Interviewer: The starting design is an antibody Fv against an ANTAR domain-containing protein from Mycobacteriaceae.

The target sequence: MTQVDRRADPDSRRVIDLAIGILMGLRGCSEGEAFDDLVDAVHETGIGPAGLAAALTHVVGGKGERVAHQSEVIRVWGHLLTTRSGLRDRDHLN

The starting Fv: VH: EVQLVESGGGLVQPGGSLRLSCAASGFTDNKYEIHWVRQAPGKGLEWVASIRLFGRRTSYADSVKGRFTISADTSKNTAYLQMNSLRAEDTAVYYCARGANEDFIPTWDFAYWGQGTLVTVSS VL: DIQMTQSPSSLSASVGDRVTITCRASQSIGNEFAWYQQKPGKAPKLLIYSASSLQSGVPSRFSGSRSGTDFTLTISSLQPEDFATYYCQQFGHRSRIWTFGQGTKVEIK

Here is the predicted structure of the unmutated complex.
């Protein structure tokens, strides 16, 4: 029996690893726990891992631009991203 | 060649305990979930428990909560199902299964299955 | 909890027949859904993942579709080796609970 990877993209790996690092920082958790969080979010949202990881990276590192999947990232992780002034203003606009 | 192998099945009395093992070999990834699925004689499939080997995320069917504990030894690519307070209705073939990968993330359909191990709970 | 209602519970068909098995979820599950085949004495085998995607190595006579919460497995031309029991499955994206349908036994006349 041969193992099948249904989709493998080297650029996806880098983006996913970056998102895992972000979640480790936001939650104060281990790499395994951050990985669990990302996997659960992929299944909960139906958004592919690379797309969701890229969206999280943009929300954390960028300001003022709307990106694909931004509302889903805020729905899933907004409670971790919230400072009283910054992220709350973005949440109220949508 | 990829393979899942269950072991540890056998005959046990009601109220007894048994530990099942699911050894994974030949897979190129280490961030997957192992699932236990059981099938009572002449009956359908019933999901029992899941664990993600890399993380600590576990899930249990209501029928086994508090009696069964799933665990893993990632250095051996092995998951375990500790079954306590066994009942006659726990009699079944126990399969382990795992998903495939999509963009390095485990999927939750069961792409790979072991051969099963029989657990019989009888006086 | 999400219930999966699978029908029929059994059927008899001839080689060459088109066979359709249905499964209905009690609530919306999107495409978090799979079909399995199980032959007597063997482990289940994945046929269809994500409601409609054919697993590697599965013959093209098998297909899956979704309309809302209704899921269908179709065998376009039944073969002798297709004698088996078929199970649908949802995998809960919010609850981490996996639920199988009760199964459909397909007998070859």
């Amino acid at each position: 029996m041969t193992q099948v990877d249904r989709r493998a993209d080297p650029d996806s790996r880098r983006v996913i690893d970056l998102a895992i690092g972000i979640l480790m920082g936001l939650r104060g958790c281990s790499e395994g726990e951050a990985f669990d969080d990302l996997v659960d979010a992929v299944h909960e949202t139906g958004i592919g891992p690379a797309g969701l990881a890229a969206a999280l990276t943009h929300v954390v590192g960028g300001k003022g631009e709307r990106v694909a999947h931004q509302s889903e990232v805020i729905r899933v992780w907004g409670h971790l991203l919230t400072t009283r002034s910054g992220l709350r203003d973005r949440d109220h606009l949508n | 060649e990829v393979q899942l192998v269950e072991s540890g099945g056998g005959l046990v009395q009601p109220g007894g305990s048994l530990r099942l093992s699911c050894a994974a070999s030949g897979f190129t990834d280490n961030k997957y979930e192992i699932h236990w699925v059981r099938q009572a004689p002449g009956k359908g499939l019933e999901w029992v428990a899941s664990i993600r080997l890399f993380g600590r995320r576990t899930s249990y069917a209501d029928s086994v909560k508090g009696r069964f504990t799933i665990s893993a030894d990632t250095s051996k690519n092995t998951a375990y199902l500790q079954m306590n307070s066994l009942r006659a209705e726990d009699t079944a073939v126990y399969y382990c299964a795992r998903g495939a990968n999509e963009d390095f993330i485990p999927t939750w359909d069961f792409a790979y299955w072991g051969q099963g191990t029989l657990v019989t709970v009888s006086s | 909890d999400i219930q999966m209602t699978q029908s029929p519970s059994s059927l008899s068909a001839s080689v060459g027949d088109r066979v359709t098995i249905t499964c209905r979820a009690s609530q919306s599950i999107g495409n978090e859904f799979a079909w399995y085949q199980q032959k007597p004495g063997k482990a289940p085998k994945l046929l269809i993942y994500s409601a409609s995607s054919l697993q590697s190595g599965v013959p093209s006579r098998f297909s899956g579709s979704r309309s809302g919460t209704d899921f269908t497995l179709t065998i376009s031309s039944l073969q002798p080796e297709d004698f088996a029991t078929y199970y649908c499955q949802q995998f809960g994206h919010r609850s981490r609970i996996w639920t199988f349908g009760q199964g459909t036994k397909v007998e070859i006349k």

How does it sit?

Designer: All structures and binding outcomes here are computed, not measured. Binder residues carry HC or LC, for heavy or light chain, and numbering is sequential along each chain.

HC CDR2 meets the target helix bearing F35, D36 and D40. HC CDR3 reaches from that helix to the target's N-terminal loop, where target R6 is surrounded by HC T107, HC D109, LC Y49 and LC Q55.

Interviewer: The first candidate is HC F104G, removing a ring that lies against target A8 and R13. What happens?

Designer: It is predicted to bind worse, so the start remains the incumbent. No reliable pose emerges, which leaves no contacts to explain the result.

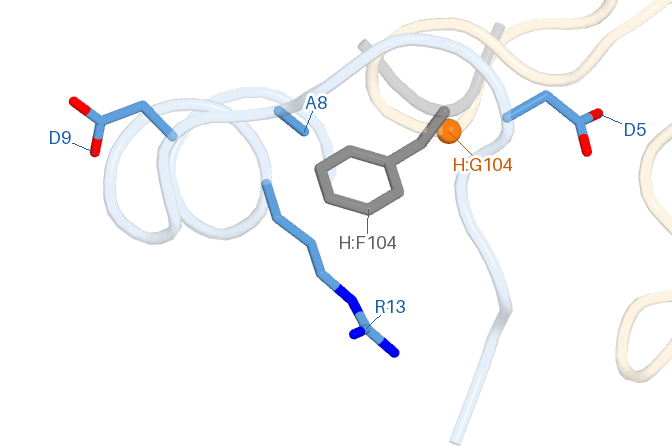
HC F104G near target D5, A8, D9 and R13, with the old side chain gray, the new one orange and target residues blue. Only one of the repeated predictions is pictured each time, with dashes for its possible hydrogen bonds; some don't hold up in repeat predictions, and the text doesn't count them.

Interviewer: What about HC G55T? That CDR2 glycine only grazes target G32 and D36.

Designer: This candidate is expected to be a stronger binder and becomes the incumbent. Threonine rests against both residues and hydrogen-bonds to target D36, so a small polar side chain probably fills spare room beside the helix. Elsewhere, LC H93 gains contact with target H43, while HC V2 loses the target's N-terminus.

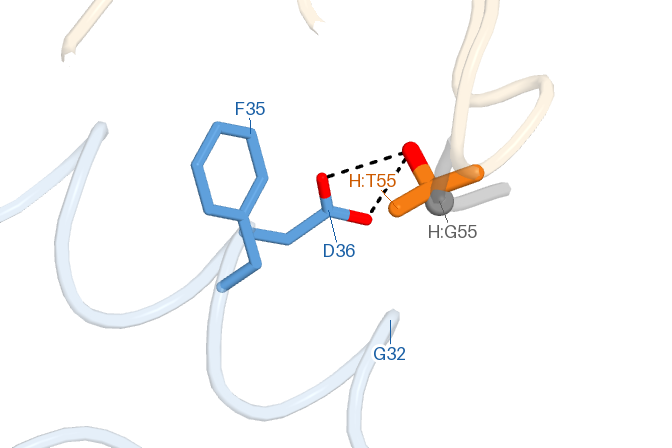
HC G55T beside target G32, F35 and D36.

Interviewer: HC K31, in CDR1, leans on target F35. How does HC K31Y fare?

Designer: Predicted binding is about the same, and the incumbent keeps lysine. Tyrosine also touches target F35, apparently replacing one contact with an equivalent one.

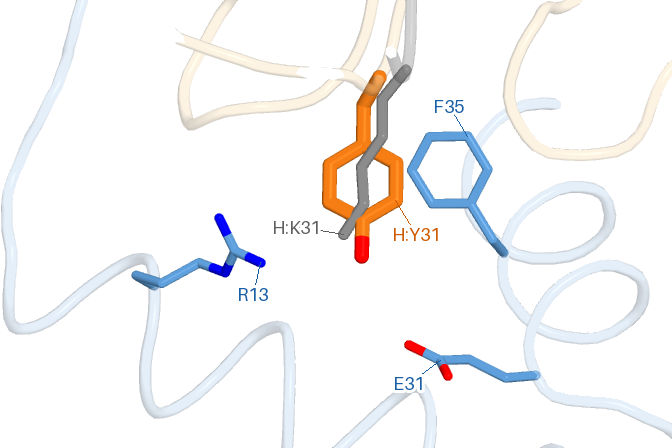
HC K31Y with target R13, E31 and F35.

Interviewer: HC F104G comes up again, now alongside HC T55. Here the phenylalanine touches target A8, D9, S12 and R13, and its backbone hydrogen-bonds to target D5. What is the outcome?

Designer: This time it is predicted to bind better, and the edit is carried forward. Glycine only brushes target R13 and F35, but neighboring HC D103 gains target I16 while losing target P49. Removing the ring may let CDR3 settle differently. The contacts don't explain why that helps only with HC T55 present.

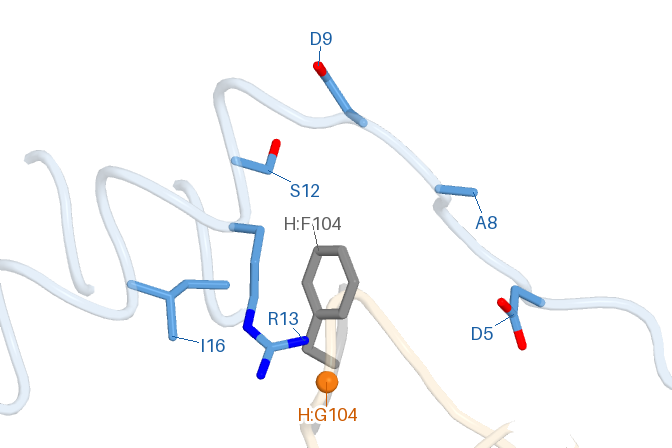
HC F104G among target D5, A8, D9, S12, R13 and I16.

Interviewer: Next come HC R52G and LC Y49K together. The arginine lies across target F35 and V39 and forms a salt bridge with target D36; the framework tyrosine flanks target R6.

Designer: The pair is expected to make a far weaker binder, with no dependable pose. Glycine cannot supply arginine's reach or charge, and lysine could repel target R6. Either edit might be responsible.

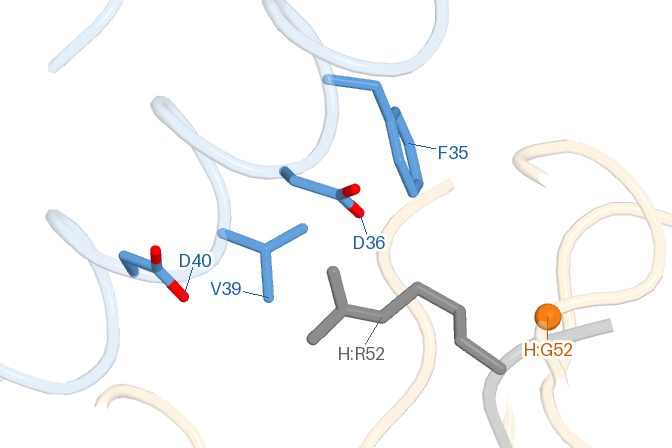
HC R52G facing target F35, D36, V39 and D40.

Interviewer: And HC R52L with HC D103W? Besides that same arginine, this changes a CDR3 aspartate that touches target S12 and I16 and holds target R7 through a salt bridge and a backbone hydrogen bond.

Designer: That candidate is predicted to bind far worse, and its placement is uncertain. Both edits replace charge-paired residues with hydrophobic ones, a plausible cost, though their effects can't be separated.

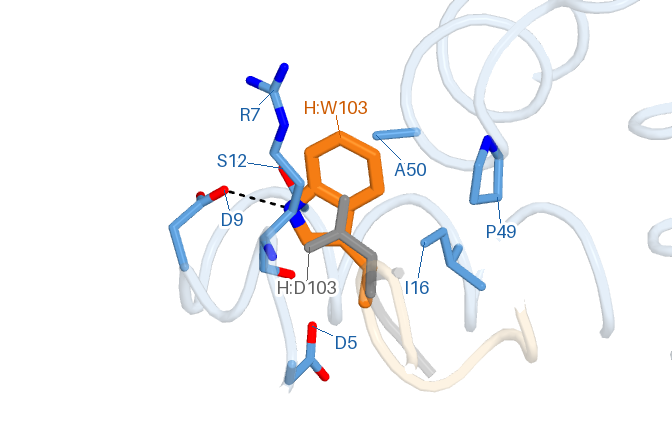
HC D103W near target R7, S12, I16 and P49.

Interviewer: What if that aspartate beside target R7 changes alone, as HC D103Y?

Designer: A weaker binder is expected. Tyrosine spreads over target R7, A8, D9, S12 and I16, but both the salt bridge and the backbone hydrogen bond disappear. Broader contact seems not to repay those polar links.

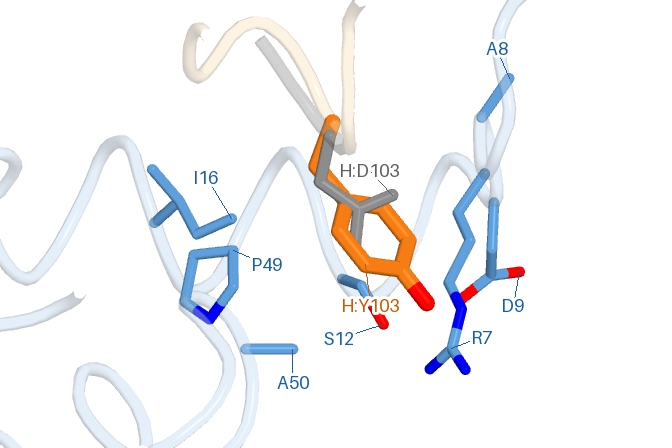
HC D103Y with target R7, A8, D9, S12 and I16.

Interviewer: In LC CDR3, H93 touches target H43 and E44, while LC R94 pairs with target E44 but sits near the like-charged target R75. What do LC H93I and LC R94S do?

Designer: Together they are predicted to bind worse. Isoleucine keeps the histidine's partners, but serine makes no lasting contact, and LC E32 no longer rests on target H43. Losing the salt bridge may outweigh any relief from repulsion, although neither edit is isolated.

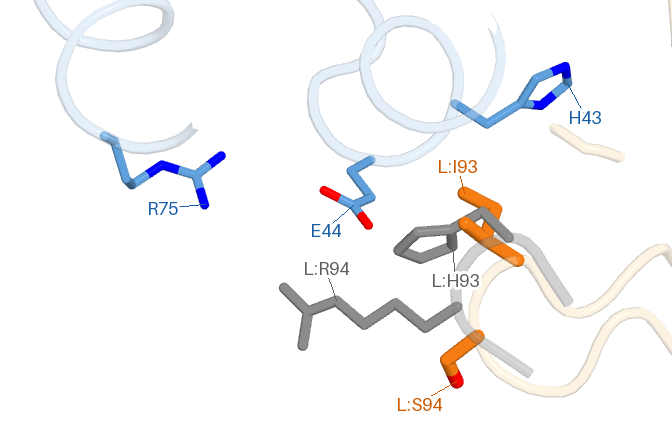
LC H93I and LC R94S beside target H43, E44 and R75.

Interviewer: How about HC D29F plus HC N101L? The CDR1 aspartate hydrogen-bonds to target Q3, and the CDR3 asparagine pairs backbone to backbone with target R6.

Designer: This is expected to be a much weaker binder, and no trustworthy pose results. Phenylalanine cannot make the aspartate's hydrogen bond, and leucine might shift the loop's backbone, but both explanations are guesses.

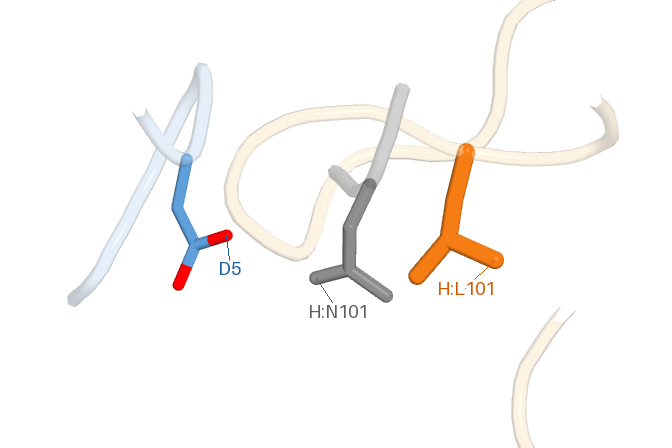
HC N101L near target D5, with the variant laid onto the earlier design's pose.

Interviewer: HC R57, in CDR2, forms a salt bridge with target D40. What follows from HC R57Y?

Designer: The candidate is predicted to bind worse. Tyrosine hardly reaches target D40, and the salt bridges to target R7 and E44 also vanish. This acidic face of the helix probably favors a positive partner.

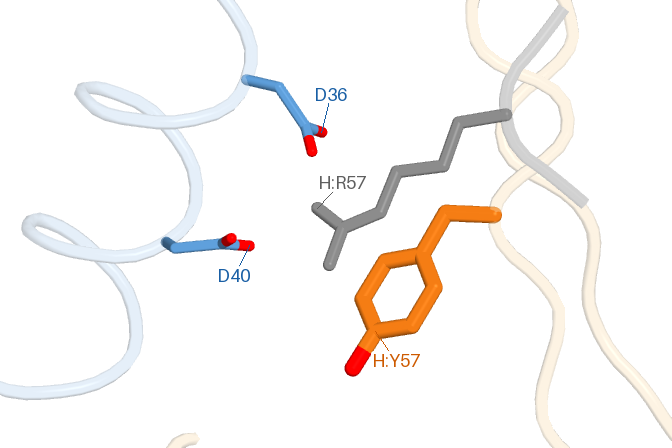
HC R57Y opposite target D36 and D40.

Interviewer: HC D103E lengthens the aspartate that meets target R7, S12 and I16. How does that compare?

Designer: It is predicted to bind far worse than the incumbent. Glutamate keeps the salt bridge and finds the backbone of target A50, but loses target I16 and the backbone bond to target R7. HC P106 also loses its hydrogen bond to target H43. Charge alone appears insufficient, and the extra length may displace the loop.

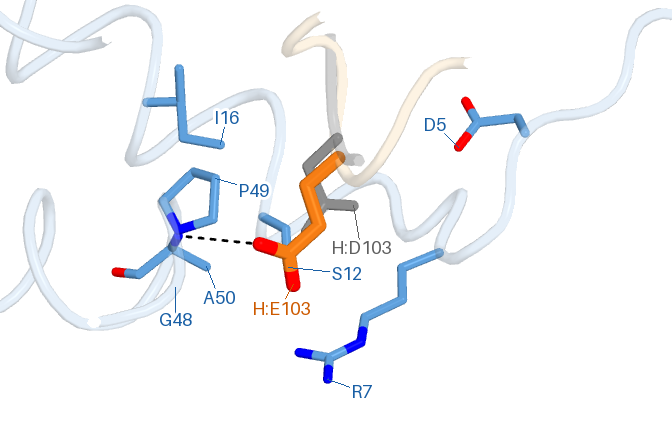
HC D103E among target R7, S12, I16, P49 and A50.

Interviewer: Then there are HC K31R and LC Y49Q, changing the lysine on target F35 and the tyrosine on target R6.

Designer: A far weaker binder is expected. Arginine gains salt bridges to target D17 and E31 but approaches the positive target R13, and glutamine has no steady partner. HC CDR1 also lets go of target Q3. The new charge pairs apparently don't cover these costs, and either edit could be the cause.

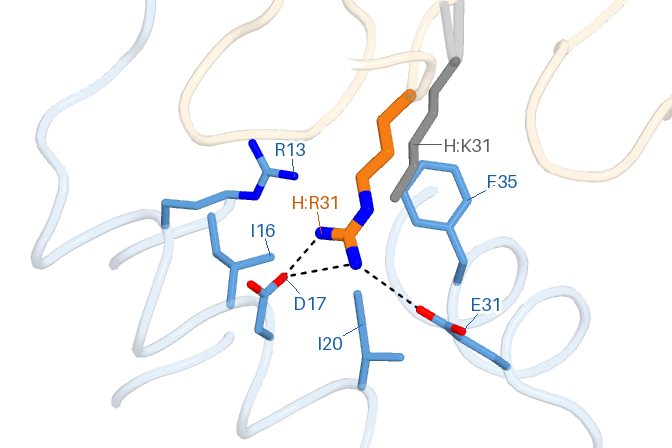
HC K31R with target R13, D17, E31 and F35.

Interviewer: What about HC T107L with LC E32K? The threonine hydrogen-bonds to target R6, and the LC CDR1 glutamate touches and hydrogen-bonds to target H43.

Designer: This candidate is predicted to bind far better and becomes the incumbent. The backbone of HC L107 hydrogen-bonds to target H43, while LC K32 lies against that histidine and bonds to its backbone. HC I105 gains target I16, and N-terminal contacts move from target Q3 to V4. Lysine may also suit the nearby acidic target E44 better than glutamate does, but the credit belongs to the pair.

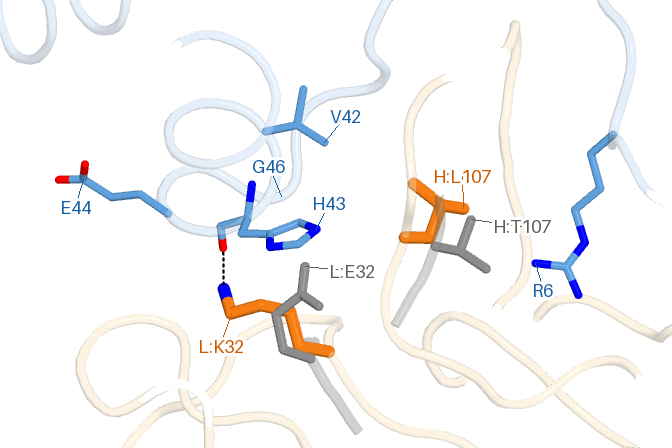
LC E32K and HC T107L around target R6, V42, H43, E44 and G46.

Interviewer: HC G104 now only skims target D5, R13 and F35. What does HC G104L do?

Designer: Expected binding is essentially unchanged, so glycine stays. Leucine touches target R13, and its backbone hydrogen-bonds to target D5. Added contact here seems to bring little net benefit.

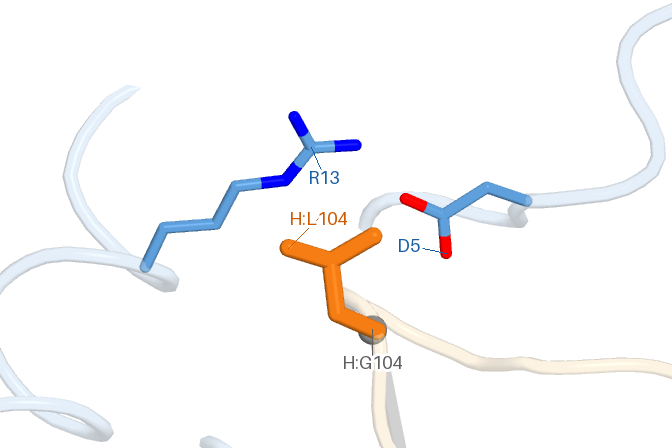
HC G104L beside target D5 and R13.

Interviewer: And HC P106E? The proline sits on target F35 and V39, with a backbone hydrogen bond to target H43.

Designer: It is expected to be a far weaker binder. Glutamate makes only glancing contact with target V39 and H43, and HC I105 loses target I16. A charge probably suits this hydrophobic patch poorly, and proline's rigidity may help shape the loop.

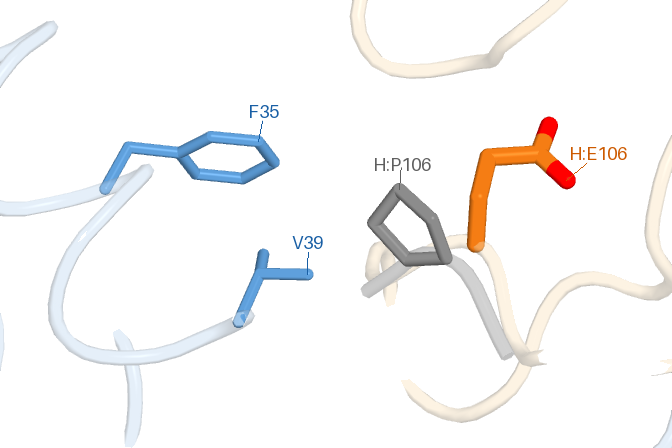
HC P106E against target F35 and V39.

Interviewer: Which design is best overall?

Designer: The one carrying HC G55T, HC F104G, HC T107L and LC E32K. It is predicted to bind far better than the start, with a confidently modelled interface.

Its sequence: VH: EVQLVESGGGLVQPGGSLRLSCAASGFTDNKYEIHWVRQAPGKGLEWVASIRLFTRRTSYADSVKGRFTISADTSKNTAYLQMNSLRAEDTAVYYCARGANEDGIPLWDFAYWGQGTLVTVSS VL: DIQMTQSPSSLSASVGDRVTITCRASQSIGNKFAWYQQKPGKAPKLLIYSASSLQSGVPSRFSGSRSGTDFTLTISSLQPEDFATYYCQQFGHRSRIWTFGQGTKVEIK

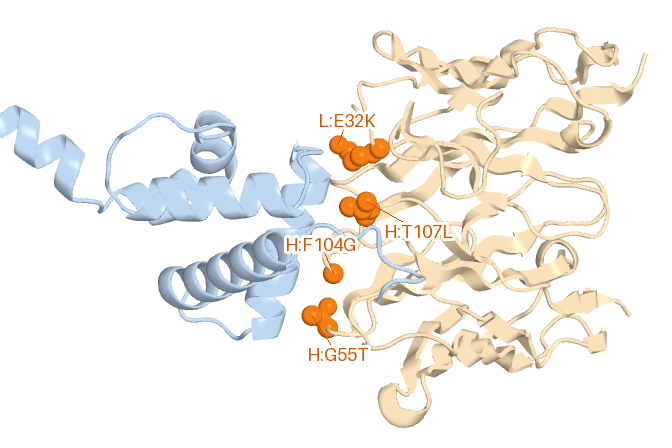
The final complex, with the target pale blue, the binder pale orange and side chains that differ from the start as orange spheres.

Interviewer: So what does this target want from a binder?

Designer: The predictions favor positive side chains facing target D36 and D40, as HC R52 and HC R57 provide, with a small hydrogen-bonding residue at HC 55. They favor nonpolar cover over target F35 and V39 from HC I105 and HC P106, and the combination of HC L107 and LC K32 around target H43. Target R6 stays held by HC N101, HC D109, LC Y49 and LC Q55. Aspartate is preferred at HC 103, while HC 104 depends on context and needs no bulk once HC T55 is present.

They argue against an acid on the hydrophobic patch, larger residues at HC 103 even with the same charge, and giving up the HC CDR2 arginines. The case for keeping HC R52 and LC Y49 is less direct, since it rests on paired edits.